The target is a HIT domain-containing protein from Candidatus Uhrbacteria. Its binding site is a largely nonpolar patch, built from a helix and several loops and edged with charged residues.

Target sequence: MNDETIFQKILKKEVPADIVAEDDGALAFMDVTPVSPGHVLVIPKGKTGQNLYDTDTDAMAPVWRMVQSIAPRVARALGADGFNIIMNNKAAAGQRVFSPHVHIIPRFEGDGLKSWPKIERRAEEISADAAKIRDALKES

Starting design, a helical minibinder of 68 residues: SEIEELYALAKKVRRMNKEDADTKDYEAEFEKFKELAEKLVDETGSSKPFELMMLMKMIRNAFRKRKQ

Folding the sequences together gives this model.
């Protein structure tokens, strides 16, 4: 098996997909196992790793631009009451295809899709989390 | 093995598509295929089972459009 995922085959037009937008850096197409009507995936055209851990910012920038450009219009076209933008990075976060892709998920009042449950986190725990993050970001 | 089961389900859903099987029957079998594919991604750490499931669904969608 080569290192290609199905997304590379879609970019090459070797697999049929319902493409809804395309420019020099990104492609948007319909998710075939949608969580809501109008569920769209947006993928980069450039070289990538598997997710944001190992993909260059320049490869993802066209994706974010396309997402912001099309997501409100995707939602409007479907009569949605809103939308989510989700990117899953690694299996623990629900990533199942190990090439970068961003979800546009139209949302409808009463659709039954639940938000993640919240946890209790005390103020001192939040402060400690922030300190760990600041320290980690200095290493860049 | 579960991998052999996955490929058998892939062949079955593809055959059902070619034979224009009842939509409810197809959807029931495809749900079994999807569930196994997701399980195998979790067990193996490989996206290939999920990619196979996506491919079969994209092929079905393309066939359905041609029948319009």

Every structure and effect described here is computed, and none is confirmed by experiment.

The binder initially works mostly through helix 3. Its M54, L55 and M58 cover the target's I6, I10 and V15, its F50 lies against the target's R96 and V97, and its K65 forms a salt bridge with the target's D18. Each variant is made from, and compared with, the best design so far, which we call the template.

The R14H/I59M variant's predicted affinity stays about level with the template's. Binder position 14, in helix 1, makes no lasting target contact with either side chain. In helix 3, M59 rests against the target's P16, which isoleucine only grazes. Losses elsewhere, including a hydrogen bond from the binder's K48 to the target's E4 backbone, may offset this gain. Neither mutation is kept.

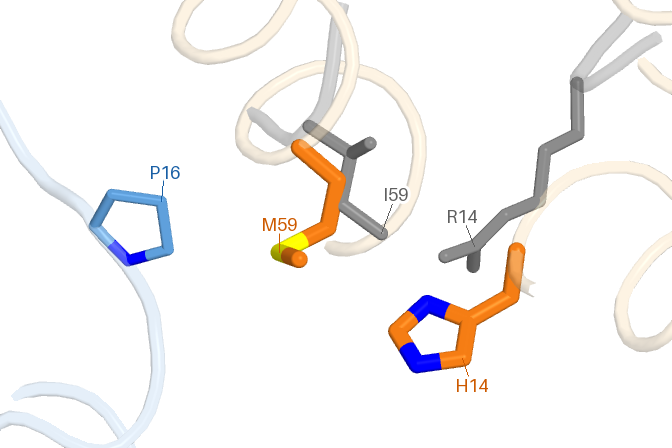
R14H/I59M and the target's P16, with old side chains in gray, new ones in orange and target residues in blue. Here and below, any dashes link polar atoms that lie close in one sampled model; the description keeps to bonds found in a majority of the models.

For the binder carrying M58L, predicted association with the target is disfavored relative to the template. From helix 3, methionine reaches the target's I10, V15, F29 and V32. Leucine keeps V15 and V32 and adds I6, but gives up I10 and F29. Both residues are hydrophobic, so the difference probably lies in methionine's longer, more flexible chain.

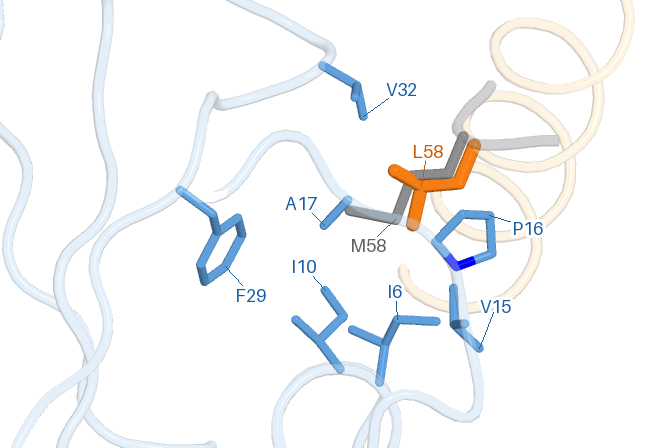
M58L among the target's I6, I10, V15, F29 and V32.

Introducing F50Y/M54F, both in helix 3, is expected to lower binding. Y50 keeps phenylalanine's contacts with the target's R96 and V97 and adds a hydrogen bond to T33. F54 leaves the target's I6 for F7, F29, D31, V32 and L41. New contacts need not mean a better fit: the rigid ring at 54 may disturb how the helix sits, though either mutation could be responsible.

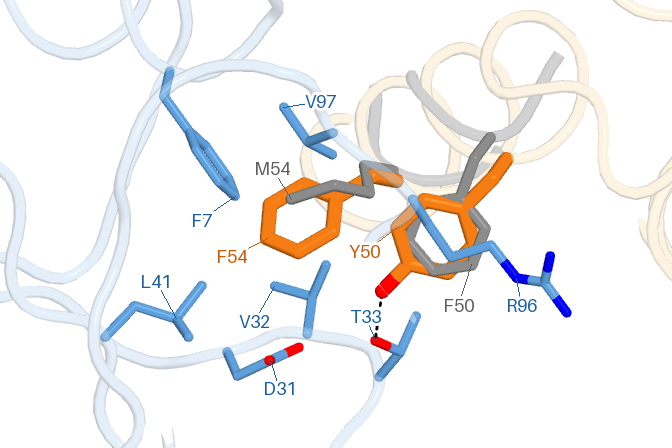
F50Y/M54F with the target's F7, D31, V32, T33, L41, R96 and V97.

With K34F/I59N, the modelled hold on the target is neither tighter nor looser. In helix 2, K34 leans on the target's T33, a contact that phenylalanine does not maintain. In helix 3, N59 only brushes the target's P16, as isoleucine does. Neither original side chain seems to contribute much, and the template stays.

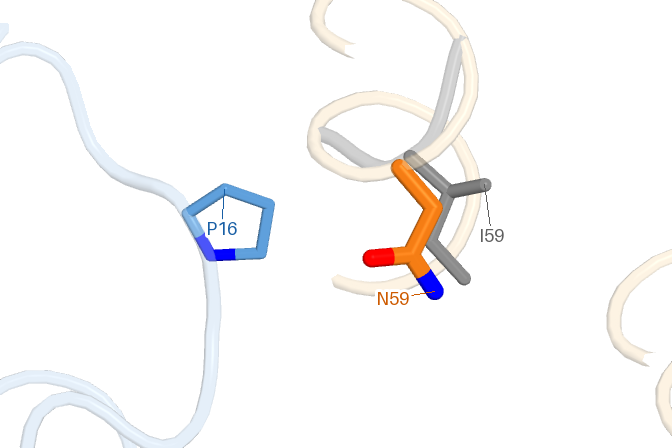
I59N beside the target's P16.

If G45M/K57M is introduced, the predicted verdict for binding is severe impairment. The binder's loop residue G45 skims the target's F98, whereas M45 finds no stable partner. In helix 3, position 57 touches the target's V32 as either lysine or methionine. These contacts hardly explain so large a loss. The loop may need glycine's backbone freedom, or lysine's charge may matter.

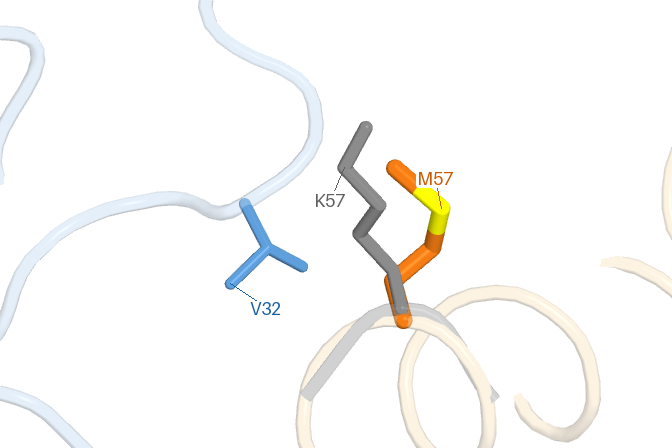
K57M beside the target's V32.

Following K48Y/F50L, both in helix 3, the binder is predicted to bind much more weakly. Y48 trades lysine's hydrogen bond to the target's E4 backbone for contact with its M1. L50 still meets the target's R96 but no longer reaches V97. Losing a polar link and a broad aromatic surface together plausibly loosens this end of the helix.

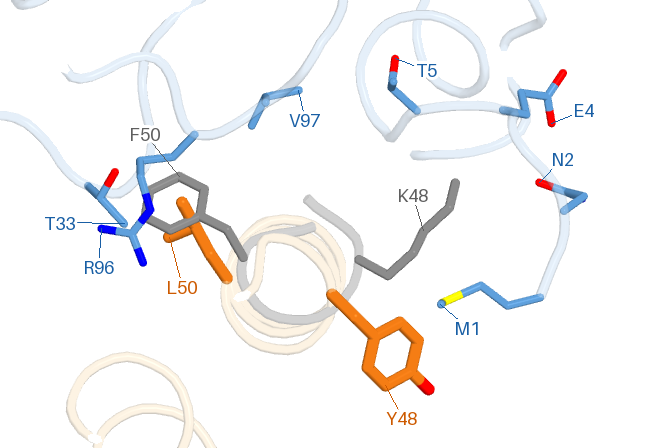
K48Y/F50L with the target's M1, E4, R96 and V97.

The V41D variant's predicted affinity sinks below the template's. From helix 2, valine touches the target's R96 and F98. Aspartate forms a salt bridge with R96 but loses F98, and the binder's K48 hydrogen bond also disappears. A charged group must shed water to enter an interface, and the new bridge may not repay that cost.

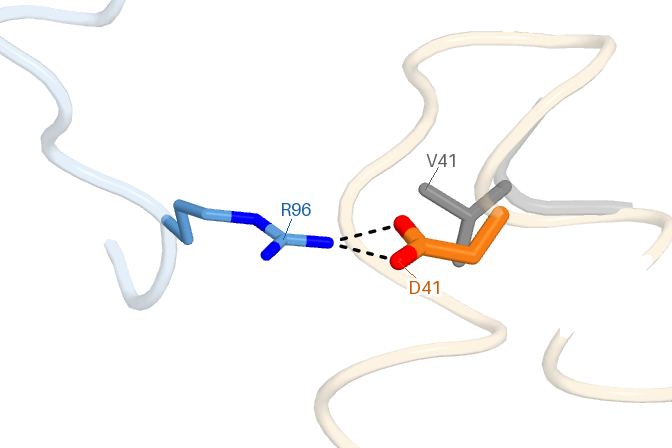
V41D near the target's R96, with the old binder superimposed on the new pose.

For the binder carrying R14H/P49R, computed association is favored over the template. Helix 1 now joins the interface: H14 lies against the target's E14, V15 and P16, where arginine has no lasting contact. The binder's K11 also forms a salt bridge with the target's E14, and its Y7 meets the target's K9, while its V41 and S47 lose contacts with the target's R96 to F98 loop.

Binder position 49, early in helix 3, has no stable target partner before or after. Since H14 does not engage in R14H/I59M, replacing the proline may let the binder settle differently, but that is an inference. R14H/P49R becomes the template.

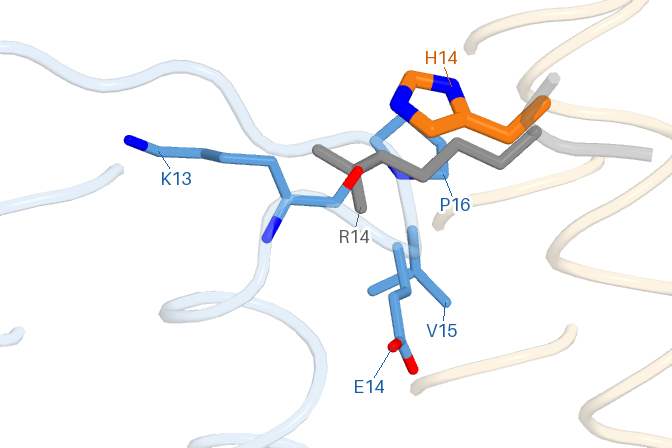
R14H with the target's K13, E14, V15 and P16, the old binder superimposed on the new pose.

Introducing H14L is expected to lower binding sharply. Leucine keeps the target's P16 but loses E14 and V15. The binder's K11 salt bridge goes too, and its M58 and A62 part from the target's P16. This single mutation suggests that histidine's flat, polar ring suits the partly charged loop and helps hold helix 1 in place.

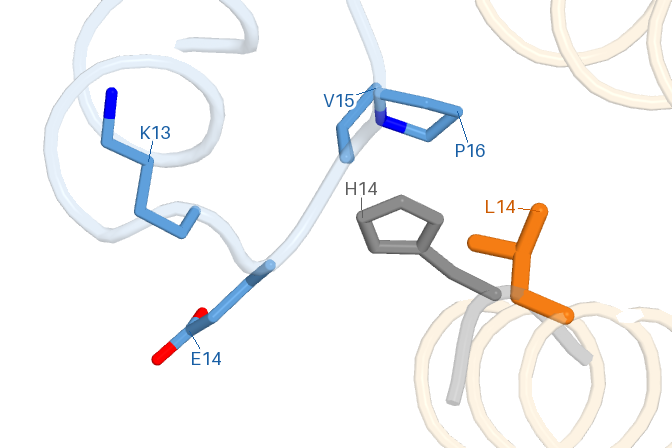
H14L with the target's K13, E14, V15 and P16.

With A10G/S47A, the modelled hold is far looser. In helix 1, A10 lightly touches the target's E14 and V15, and glycine loses even that. In helix 3, S47 grazes the target's R96, whereas A47 rests on F98. The binder's M58 also shifts from the target's I6 and P16 to F29. Glycine may destabilize helix 1, and alanine lacks the hydroxyl that could cap helix 3, but the two effects cannot be separated here.

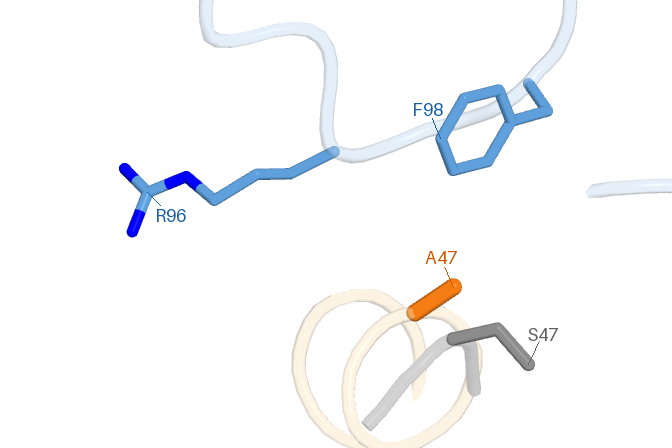
S47A near the target's R96 and F98.

If K11E/K65H is introduced, the prediction for binding is impairment. In helix 1, E11 puts a negative charge beside the target's E14, where lysine makes a salt bridge. In helix 3, H65 loses the bridge to the target's D18. Both mutations remove a positive partner for an acidic residue, which probably explains their joint cost.

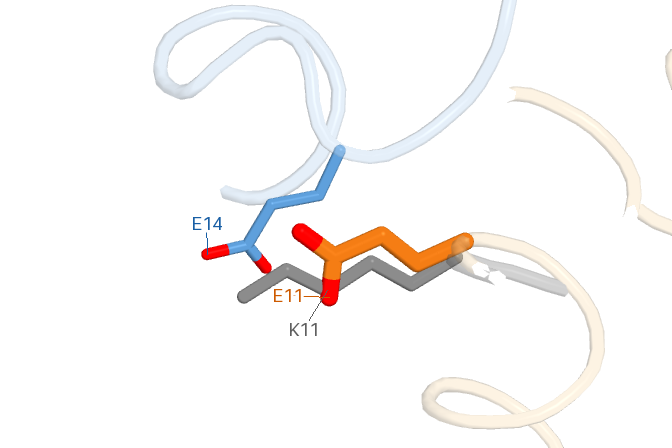
K11E beside the target's E14.

Following K18D/L55D, the binder is predicted to bind far more weakly. It cannot be placed reliably on the target, so the new contacts are unknown. In the template, K18 of helix 1 has no regular target partner, while L55 of helix 3 sits against the target's I6 and V15. A charge on that nonpolar surface is the likelier cause, although L55D is not tested alone.

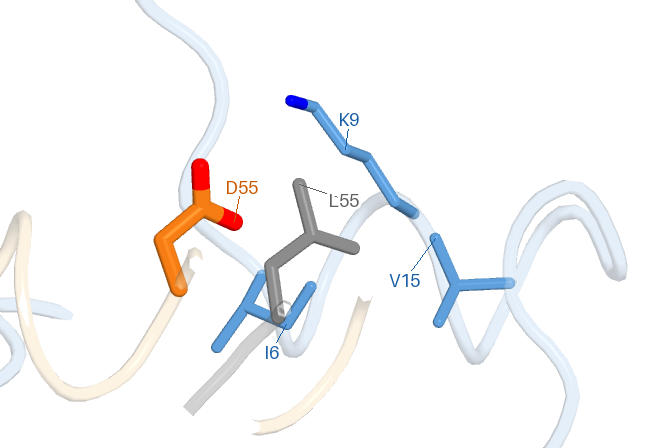
L55D with the target's I6, K9 and V15.

The E51T variant's computed affinity falls below the template's. From helix 3, glutamate touches the target's T5, I6 and V97 and hydrogen bonds to the I6 backbone. Threonine only rests against I6, and the binder's K48 and K57 also lose their hydrogen bonds to the target's backbone. Threonine is probably too short to provide the same anchor.

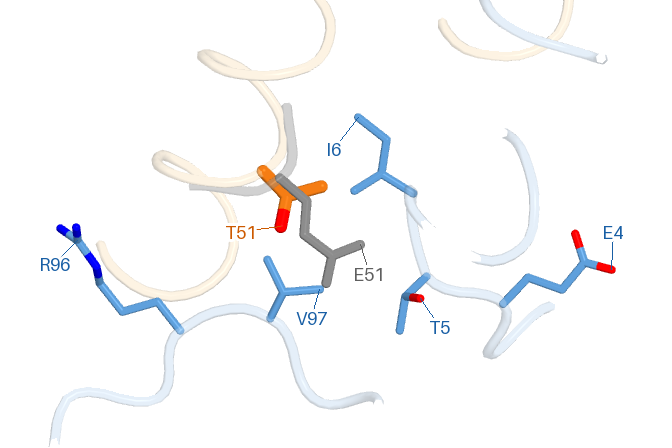
E51T with the target's E4, T5, I6, R96 and V97.

For the binder carrying I59M, predicted association is favored over the template. Both side chains reach from helix 3 to the target's P16, so the contacts alone do not explain the gain. Flexible methionine may fit the proline ring more closely. Recall that R14H/I59M shows no predicted gain with P49 still present, which suggests that background matters. I59M joins the template.

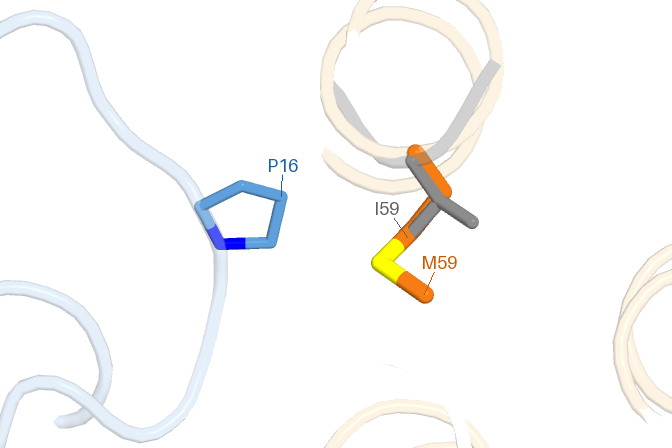
I59M beside the target's P16.

Introducing D22P is expected to leave binding intact. Neither aspartate nor proline engages the target from this binder loop, which apparently tolerates a stiffer backbone. The mutation is not kept.

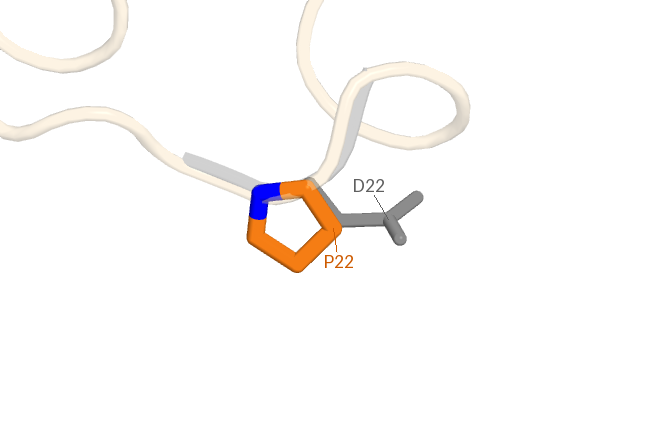
D22P, with no target residue near enough to draw.

With K48T, the modelled hold is about the same. In this template, K48 of helix 3 only skims the target's E4, so little seems to be lost when threonine makes no lasting contact. The template is unchanged.

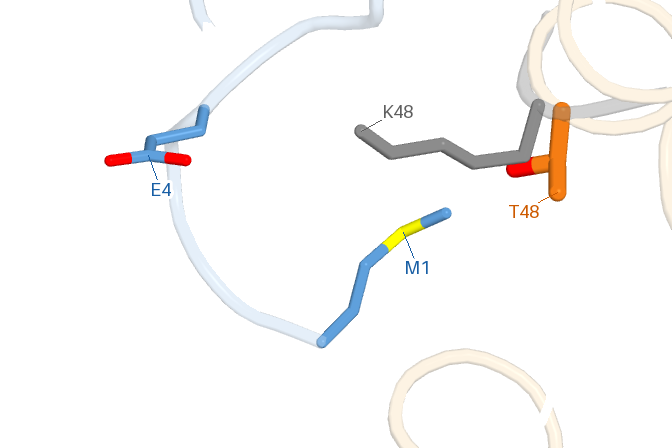
K48T near the target's M1 and E4.

The best design overall carries R14H/P49R/I59M. It is predicted to bind far better than the starting design, and its interface is modelled with confidence.

Final sequence: SEIEELYALAKKVHRMNKEDADTKDYEAEFEKFKELAEKLVDETGSSKRFELMMLMKMMRNAFRKRKQ

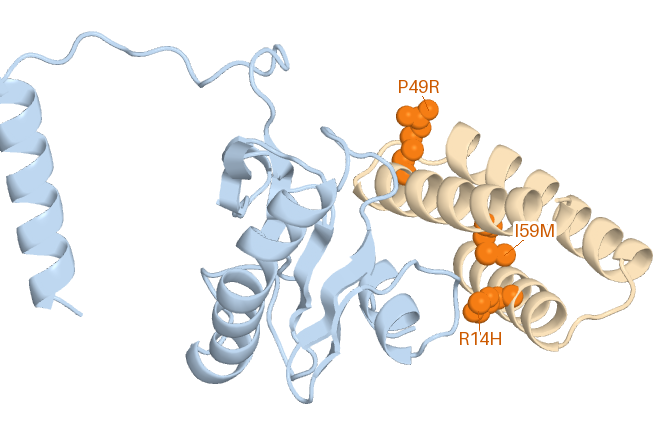
The final complex, with the target in pale blue, the binder in pale orange and the side chains of R14H/P49R/I59M as orange spheres.

Against this target, the predictions favor a hydrophobic face on helix 3. The binder's M54, L55, M58, M59 and A62 together cover the target's I6, I10, V15, P16 and V32, with methionine preferred over leucine at 58 and over isoleucine at 59. Alongside them, the binder's aromatic F50 meets the target's R96 and V97, and its long, polar E51 and K57 hydrogen bond to the target's backbone.

They also favor a second contact surface on helix 1, with the binder's Y7 on the target's K9 and its H14 on the target's E14 to P16 loop, an arrangement seen when P49R accompanies R14H. Lysines at binder positions 11 and 65 match the target's acidic E14 and D18.

The changes to avoid in the binder are leucine at 14 or 58, aspartate at 41 and threonine at 51. With less certainty, because these mutations come in pairs, the predictions also argue against charge on the hydrophobic face, a bulky ring at 54, a smaller side chain at 50, glycine within helix 1, and replacing G45 or the salt-bridging lysines.